Scientist: This site on a bacterial DinB family protein sets a cluster of polar histidines beside exposed tyrosines and small residues. How does a minibinder satisfy the hydrogen-bonding groups while covering the greasy surfaces?

The target is: MIDAIEQNLNRGVQLLKNISEEEYRNTTIAPYYSSIGGHVRHILDVFDCVFEGLNSGNINLINRKRNLRVEQFTEEGIQYFEEIIEKLQQLNSEDFNKIVKVTDDLGLGVLTVDYTLGGILIQAHSHAIHHFASLGYIISQLGISLPDNDFGFNPTTPKQH

The starting binder is: PTREEIMAGFAKVSPEDLALIYAGADEDKREFGLTDEQYEEAISIFEEYFEKNGLTEYLEAAQ

Predicted structure:
């Protein structure tokens, strides 16, 4: 589980090392007109909420940092990715069955539900997969070349060793 | 861009990735500030693409 999450987050680091600040901020791609930087910040804020709530056992998905510098600067995005990866690496798999309380707004009101720690990490990963698919679409439309095709960001490039 | 131009762009990525993007549309509307009209148009373009290309199983799987 942690290895899969970490592998996907490392793909984000590699993307940010290979794009310009202009590409990172670009908002011209229909139909959502979202930026790479925006998707990166959304991915990482959810993981950050999980780690911020570990000691208390209360994870608040509504209270996100929303650091706009992460959306605007690739180096800020890389640093945020690396911070989350480091925290993931320090987790003990024996703790995944521990119960945490997760608070979120489902659009119709605030809800708090019991999760296992492993369960909320899987949900954060599934949320990240949605944003990585959006990143893949944006980079294809911008004509960005990726160094590795295993990630699926470049569907026309053959798989490389 | 026209609907046809947008759908030509969709052809450059996998149907699985498009299904994931489509499934997250509610969050994307909220976080990127789409109007109701922009959101509804985006959804209709995804649905038209999947129907025209015989890919409707991805719409059902994305629920």
């Amino acid at each position: 589980m942690i290895d899969a999450i970490e592998q996907n987050l490392n793909r984000g680091v590699q993307l940010l090392k290979n794009i310009s600040e202009e590409e990172y901020r670009n908002t011209t791609i229909a139909p959502y007109y979202s930026s790479i930087g925006g998707h990166v910040r959304h991915i990482l804020d959810v993981f950050d909420c999980v780690f911020e709530g570990l000691n208390s056992g209360n994870i608040n998905l509504i209270n996100r940092k929303r650091n706009l510098r992460v959306e605007q600067f690739t180096e800020e995005g890389i640093q945020y990715f690396e911070e989350i990866i480091e925290k993931l690496q320090q987790l003990n798999s024996e703790d995944f069955n521990k119960i945490v309380k997760v608070t979120d707004d489902l659009g119709l009101g605030v809800l708090t539900v019991d999760y296992t720690l492993g369960g909320i990490l899987i949900q954060a990963h599934s949320h990240a997969i949605h944003h990585f698919a959006s990143l893949g679409y944006i980079i294809s439309q911008l004509g960005i070349s990726l160094p590795d095709n295993d990630f699926g960001f470049n569907p026309t490039t053959p798989k490389q060793h | 861009p026209t609907r046809e131009e947008i759908m030509a762009g969709f052809a450059k990525v996998s149907p699985e990735d498009l299904a994931l993007i489509y499934a997250g549309a509610d969050e994307d509307k909220r976080e990127f500030g789409l109007t109701d009209e922009q959101y509804e148009e985006a959804i209709s373009i995804f649905e038209e693409y999947f129907e025209k290309n015989g890919l409707t199983e991805y719409l059902e799987a994305a629920q």

Colleague: Every effect we discuss rests on a computed assessment of a modelled interface, so neither structures nor outcomes are measured.

Scientist: Take Glu27His/Phe32Thr. The binder's Glu27 hydrogen-bonds to target His127 and His131, and its Phe32 lies against target Ser34, Gly38, His39 and His42.

Colleague: Predicted binding is reduced. His27 keeps both hydrogen bonds, but Thr32 only grazes the target. Losing the ring's coverage is the likelier cost.

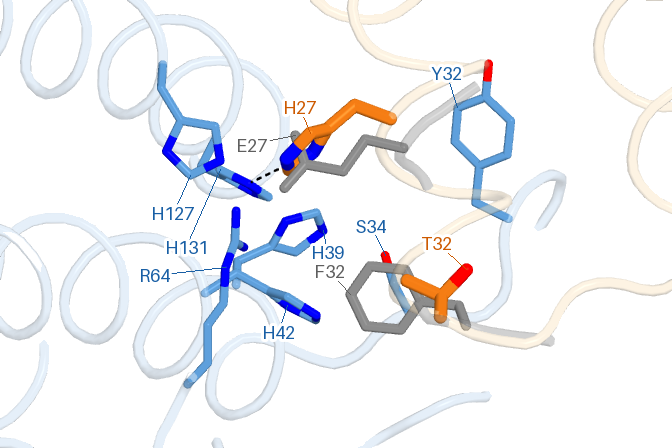
Glu27His/Phe32Thr near target His42, His127 and His131, with old side chains gray, new ones orange and target residues blue. Dashes in these pictures mark polar contacts in a single prediction; the discussion ignores those that don't recur across predictions.

Scientist: And Ser14Pro/Asp28Tyr? Ser14 has no steady contact, while Asp28 touches target Tyr32 and hydrogen-bonds to His130.

Colleague: This outperforms the start in silico and becomes the working design. Pro14 meets target Thr157. Tyr28 rests against target Tyr32, His39, His131 and Ser134, hydrogen-bonding to Ser134 and the His130 backbone. A ring with a polar tip plausibly suits this mixed surface, though either mutation could contribute.

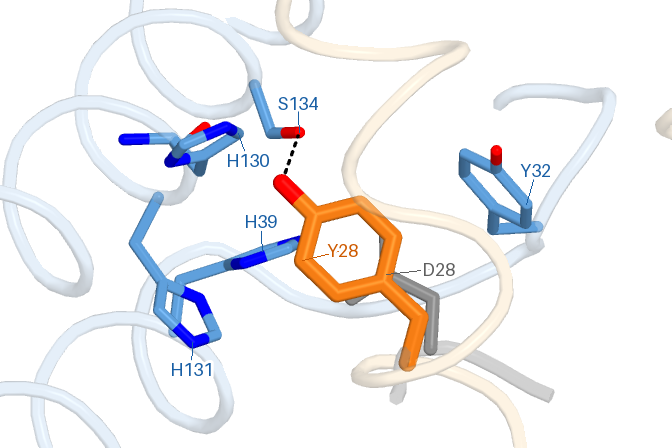
Asp28Tyr among target Tyr32, His39, His130, His131 and Ser134.

Scientist: What about Asp17Gln/Tyr28Asp? Asp17 now hydrogen-bonds to target Asn154 and Thr157, and Tyr28 has the contacts you just described.

Colleague: The pair underperforms in silico. Gln17 shifts to target Ala133, bonding to its backbone. Asp28 retains only target Tyr32 and His130, so I suspect the missing ring.

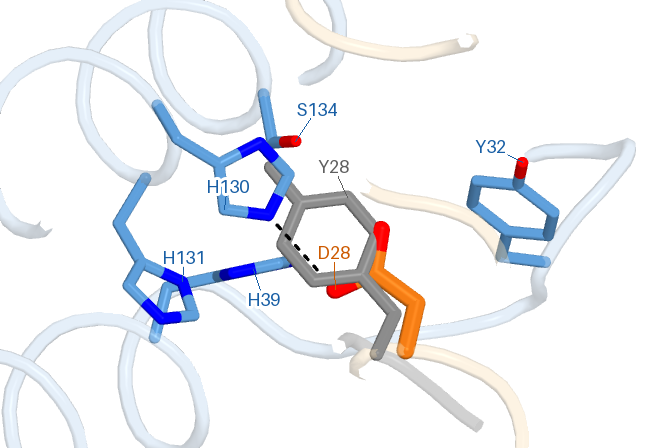
Tyr28Asp beside target Tyr32, His130 and Ser134.

Scientist: Asp17Asn/Ala23Ile changes that same aspartate, plus an alanine that grazes target His130.

Colleague: Predicted binding is essentially unchanged, so the working design stays. Asn17 bonds to the target's Ala133 backbone and Ile23 leans on His130, with no evident net benefit.

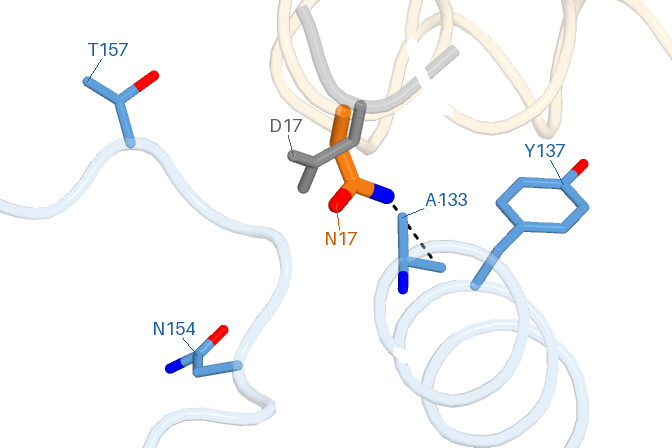
Asp17Asn near target Ala133, Asn154 and Thr157.

Scientist: In Leu20Tyr/Phe32Asn, the leucine starts against target His130, Ala133 and Asn154, and the phenylalanine against the Gly38 patch.

Colleague: Predicted binding drops sharply. Tyr20 moves to target Ile129, with a backbone hydrogen bond to His130, while Asn32 hardly reaches His42. The binder's Tyr28 also loses some contacts. Disturbing two hydrophobic contacts together probably explains it.

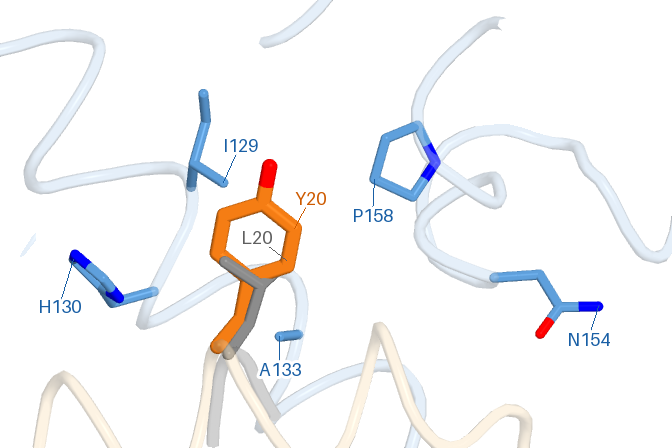
Leu20Tyr near target Ile129, His130 and Ala133.

Scientist: How does Phe10Ile/Leu18Gln fare? Phe10 touches target Pro31 and Tyr137, and Leu18 just brushes Tyr137.

Colleague: It performs about the same in silico and is not kept. Ile10 holds target Tyr137 but releases Pro31, and Gln18 has no steady partner. The lost contacts appear dispensable here.

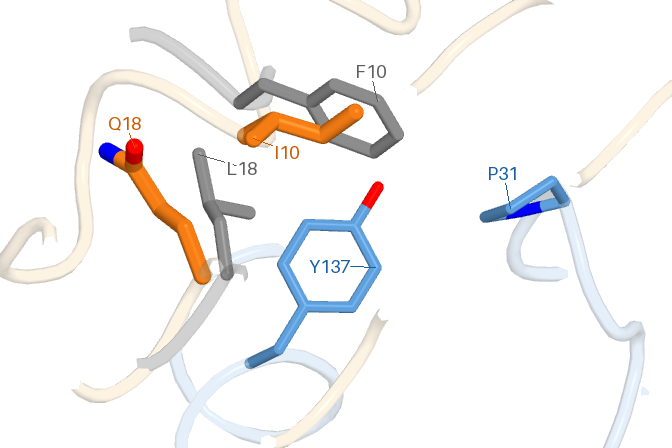
Phe10Ile/Leu18Gln beside target Pro31 and Tyr137.

Scientist: Tyr28Glu/Ala42Gln replaces the tyrosine among the target histidines and an alanine against target Pro31 and Tyr32.

Colleague: Predicted binding is reduced. Gln42 adds a hydrogen bond to the target's Pro31 backbone. Glu28 keeps target Tyr32 and Ser134 but leaves the histidines, suggesting that a carboxylate cannot replace the ring's broad face.

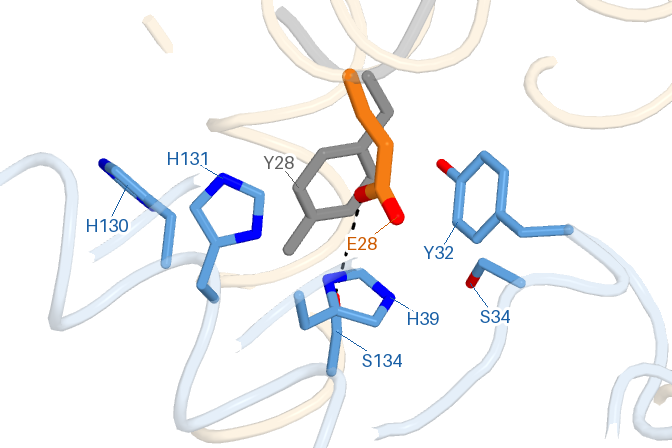
Tyr28Glu among target Tyr32, His39, His131 and Ser134.

Scientist: What of Ala23Leu/Phe32Leu? Ala23 skims target His130, and Phe32 spans Ser34, Gly38, His39 and His42.

Colleague: That design underperforms in silico. Leu23 still only skims, and Leu32 retains just target Ser34. Hydrophobicity alone seems insufficient, perhaps because a flat ring better covers the surface over a glycine.

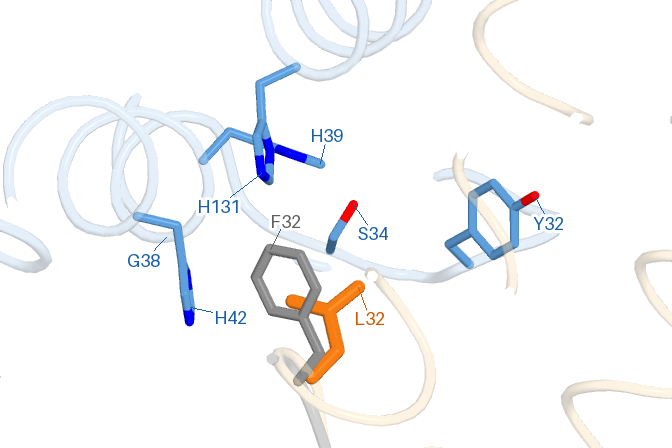
Phe32Leu facing target Ser34, Gly38, His39 and His42.

Scientist: Consider Val13His/Glu31Lys. Val13 touches target Tyr137. Glu31 hydrogen-bonds to target His127 and His131, and meets His42 through packing and a backbone hydrogen bond.

Colleague: The result is reduced predicted binding. His13 keeps target Tyr137 and bonds to Ser140. Lys31 loses the histidine hydrogen bonds and brings positive charge near target Arg64, which probably repels it.

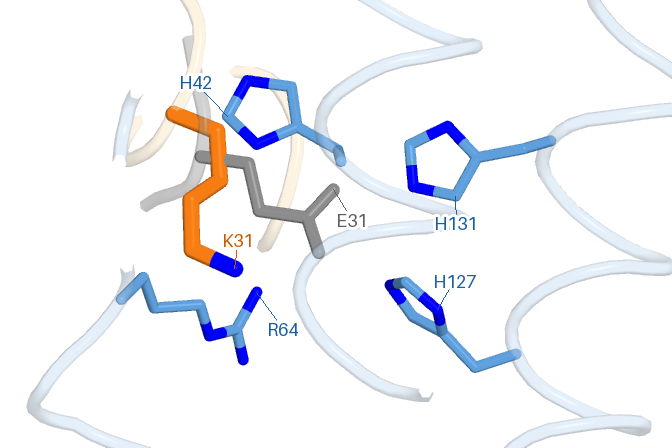
Glu31Lys near target His42, Arg64, His127 and His131.

Scientist: Ile21Trp/Glu31Ser changes that glutamate too, along with an isoleucine nestled against target Tyr32, Ala133, Ser134 and Tyr137.

Colleague: It underperforms the working design in silico. Trp21 reaches target Pro31 and Ile138 but leaves Ala133. Ser31 bonds to target His42 without reaching His127 or His131. Either those lost bonds or crowding by tryptophan could be responsible.

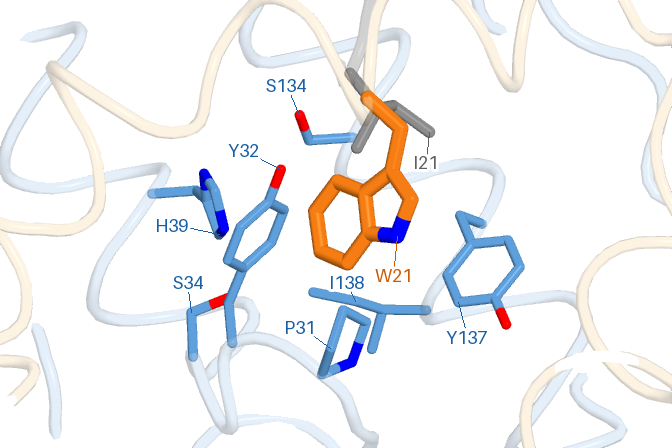
Ile21Trp among target Pro31, Tyr32, Tyr137 and Ile138.

Scientist: And Phe10Ile/Ala25Val? Phe10 contacts target Pro31 and Tyr137, while Ala25 sits against target Tyr32.

Colleague: Predicted binding is greatly reduced. Ile10 keeps target Tyr137 and Val25 still touches Tyr32, so the contacts explain little. Since Phe10Ile is tolerated alongside Leu18Gln, suspicion falls on valine, whose branching may fit this helical position poorly.

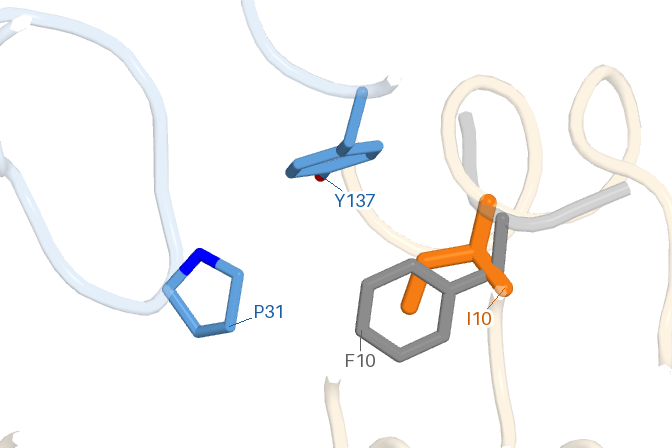
Phe10Ile beside target Pro31 and Tyr137.

Scientist: With Tyr22Leu/Phe46Lys, the tyrosine starts by grazing target Tyr32, and the phenylalanine covers Pro31 and Tyr32.

Colleague: It underperforms badly in silico. Leu22 makes no steady contact and Lys46 scarcely reaches target Tyr32. The target's loop loses an aromatic cover, and the binder's own helix packing might suffer too.

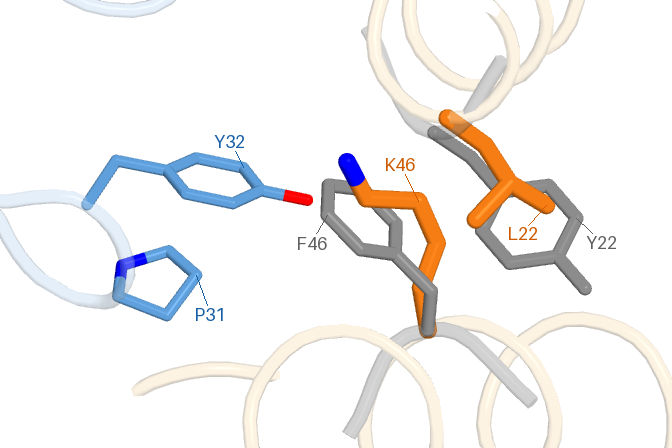
Tyr22Leu/Phe46Lys near target Pro31 and Tyr32.

Scientist: What happens with Ile21Phe/Ile45Phe? Ile21 lies between target Tyr32 and the helix bearing Ala133, whereas Ile45 has no steady partner.

Colleague: Predicted binding barely moves, and neither mutation is kept. Both rings reach target Pro31, but the binder's Leu20 leaves Ala133 and its Ala25 leaves Tyr32. Gains and losses may cancel.

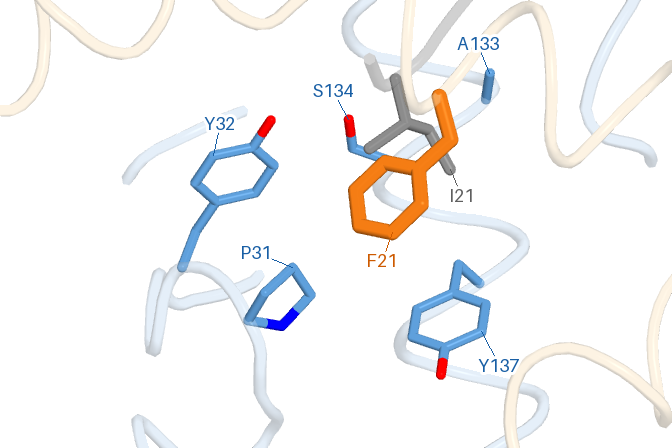
Ile21Phe among target Pro31, Tyr32, Ala133 and Tyr137.

Scientist: Now Asp17Gln alone, replacing the aspartate bonded to target Asn154 and Thr157?

Colleague: Predicted binding is improved, and this becomes the working design. Gln17 lies against target Ala133 and hydrogen-bonds to its backbone. Asparagine makes the same contacts without a gain when paired with Ala23Ile, so glutamine's extra reach may matter. The result also points to Tyr28Asp as the liability in their earlier pairing.

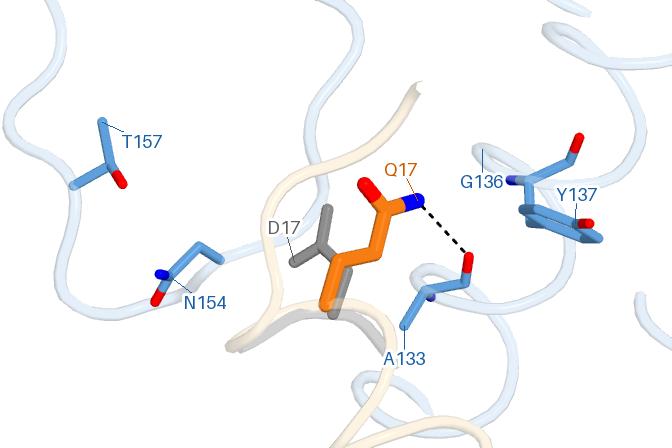
Asp17Gln near target Ala133, Asn154 and Thr157.

Scientist: Tyr22Ile/Ala42Leu alters the tyrosine that brushes target Tyr32 and the alanine against Pro31 and Tyr32.

Colleague: This one underperforms in silico. Ile22 has no steady contact. Leu42 keeps both partners, but the binder's Ala25 loses target Tyr32, as does the backbone hydrogen bond from its Ile21. Added bulk may displace the loop, or Tyr22 may support the fold.

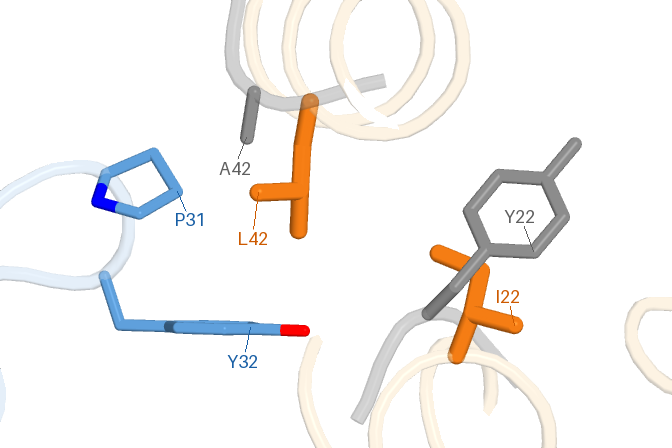
Tyr22Ile/Ala42Leu beside target Pro31 and Tyr32.

Scientist: How about Ile21Val/Glu27Asp? Ile21 touches target Tyr32, Ala133, Ser134 and Tyr137, while Glu27 now only grazes His127.

Colleague: The pair outperforms in silico and is carried forward as the working design. Val21 keeps target Ala133 and Tyr32, including the backbone hydrogen bond, and Asp27 still grazes His127. With contacts only lost, the gain is unexplained, and neither mutation can claim it.

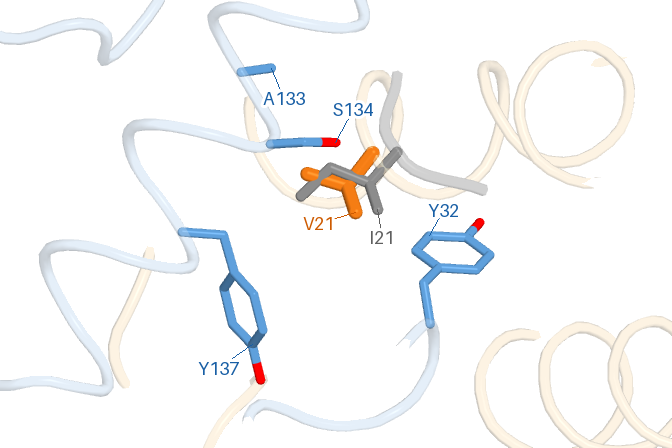
Ile21Val among target Tyr32, Ala133, Ser134 and Tyr137.

Scientist: Take Ile6Gly/Asp27Asn. Ile6 rests on target Ala30, and Asp27 lightly touches His127.

Colleague: Predicted binding is reduced. Gly6 and Asn27 make only glancing contacts, and the binder's Gln17 and Leu20 lose some packing. Glycine removes a hydrophobic side chain and may loosen the first helix.

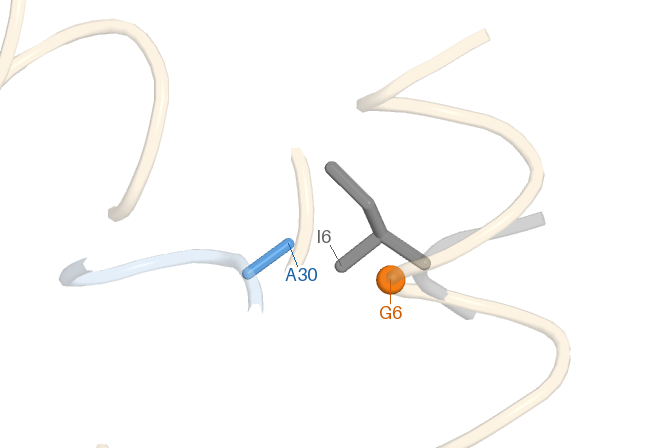
Ile6Gly beside target Ala30.

Scientist: And Asp27Asn by itself, at that light contact with target His127?

Colleague: Predicted binding is about level, so Asp27 stays. Asn27 gains a hydrogen bond to target His127, while the binder's Leu20 leaves Ile129. The charge seems unnecessary, which implicates Ile6Gly in the previous design.

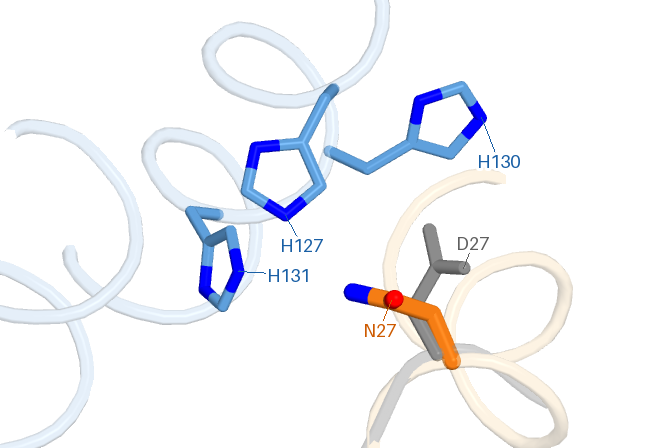
Asp27Asn near target His127, His130 and His131.

Scientist: What about Leu20Asn/Phe32Gln? Leu20 now contacts target Ile129, His130, Ala133 and Pro155, and Phe32 still covers the Gly38 patch.

Colleague: The design underperforms by a wide margin in silico. Asn20 only skims the target and Gln32 has no steady contact. Polar amides apparently cannot supply the lost hydrophobic packing, though the two effects are not separated.

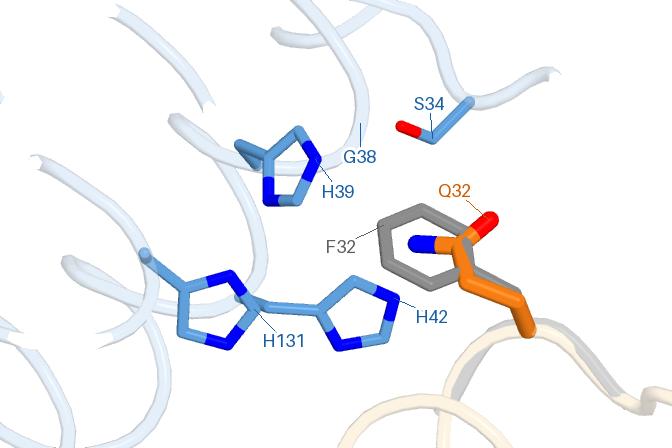
Phe32Gln facing target Ser34, Gly38, His39 and His42.

Scientist: Which design comes out best, then?

Colleague: The one carrying Ser14Pro/Asp17Gln/Ile21Val/Glu27Asp/Asp28Tyr. Its predicted binding is greatly improved over the start, with a confidently modelled interface.

Its sequence is: PTREEIMAGFAKVPPEQLALVYAGADDYKREFGLTDEQYEEAISIFEEYFEKNGLTEYLEAAQ

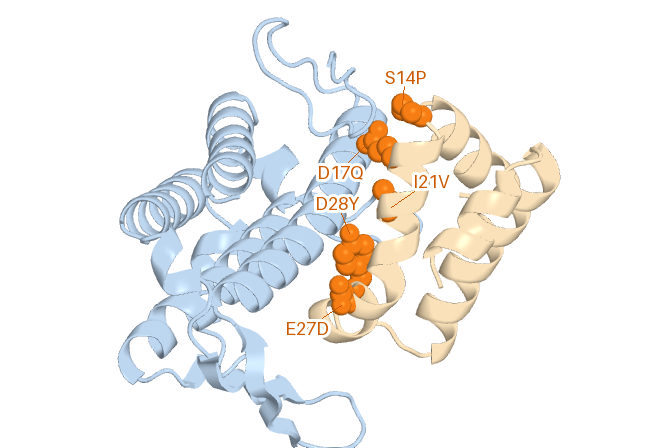
The final complex, with the target pale blue, the binder pale orange and side chains that differ from the start as orange spheres.

Scientist: So what does this target want from a binder?

Colleague: The predictions favor a second helix carrying two aromatics, Tyr28 for packing and hydrogen bonding among the target histidines and Ser134, and Phe32 over target Gly38. On that helix they also favor Glu31 bonding to target His127 and His131, with Gln17 and hydrophobic Leu20 around target Ala133. The binder's Val21, Ala25, Ala42 and Phe46 enclose target Tyr32, while its Ile6 covers Ala30. Binder positions 10, 21 and 27 allow some variation.

Most of the warnings come from paired mutations, so they are tentative. The predictions disfavor removing the rings at binder positions 28, 32 or 46, placing a positive charge at 31, putting glycine at 6, making 20 polar, and enlarging the alanines at 25 and 42.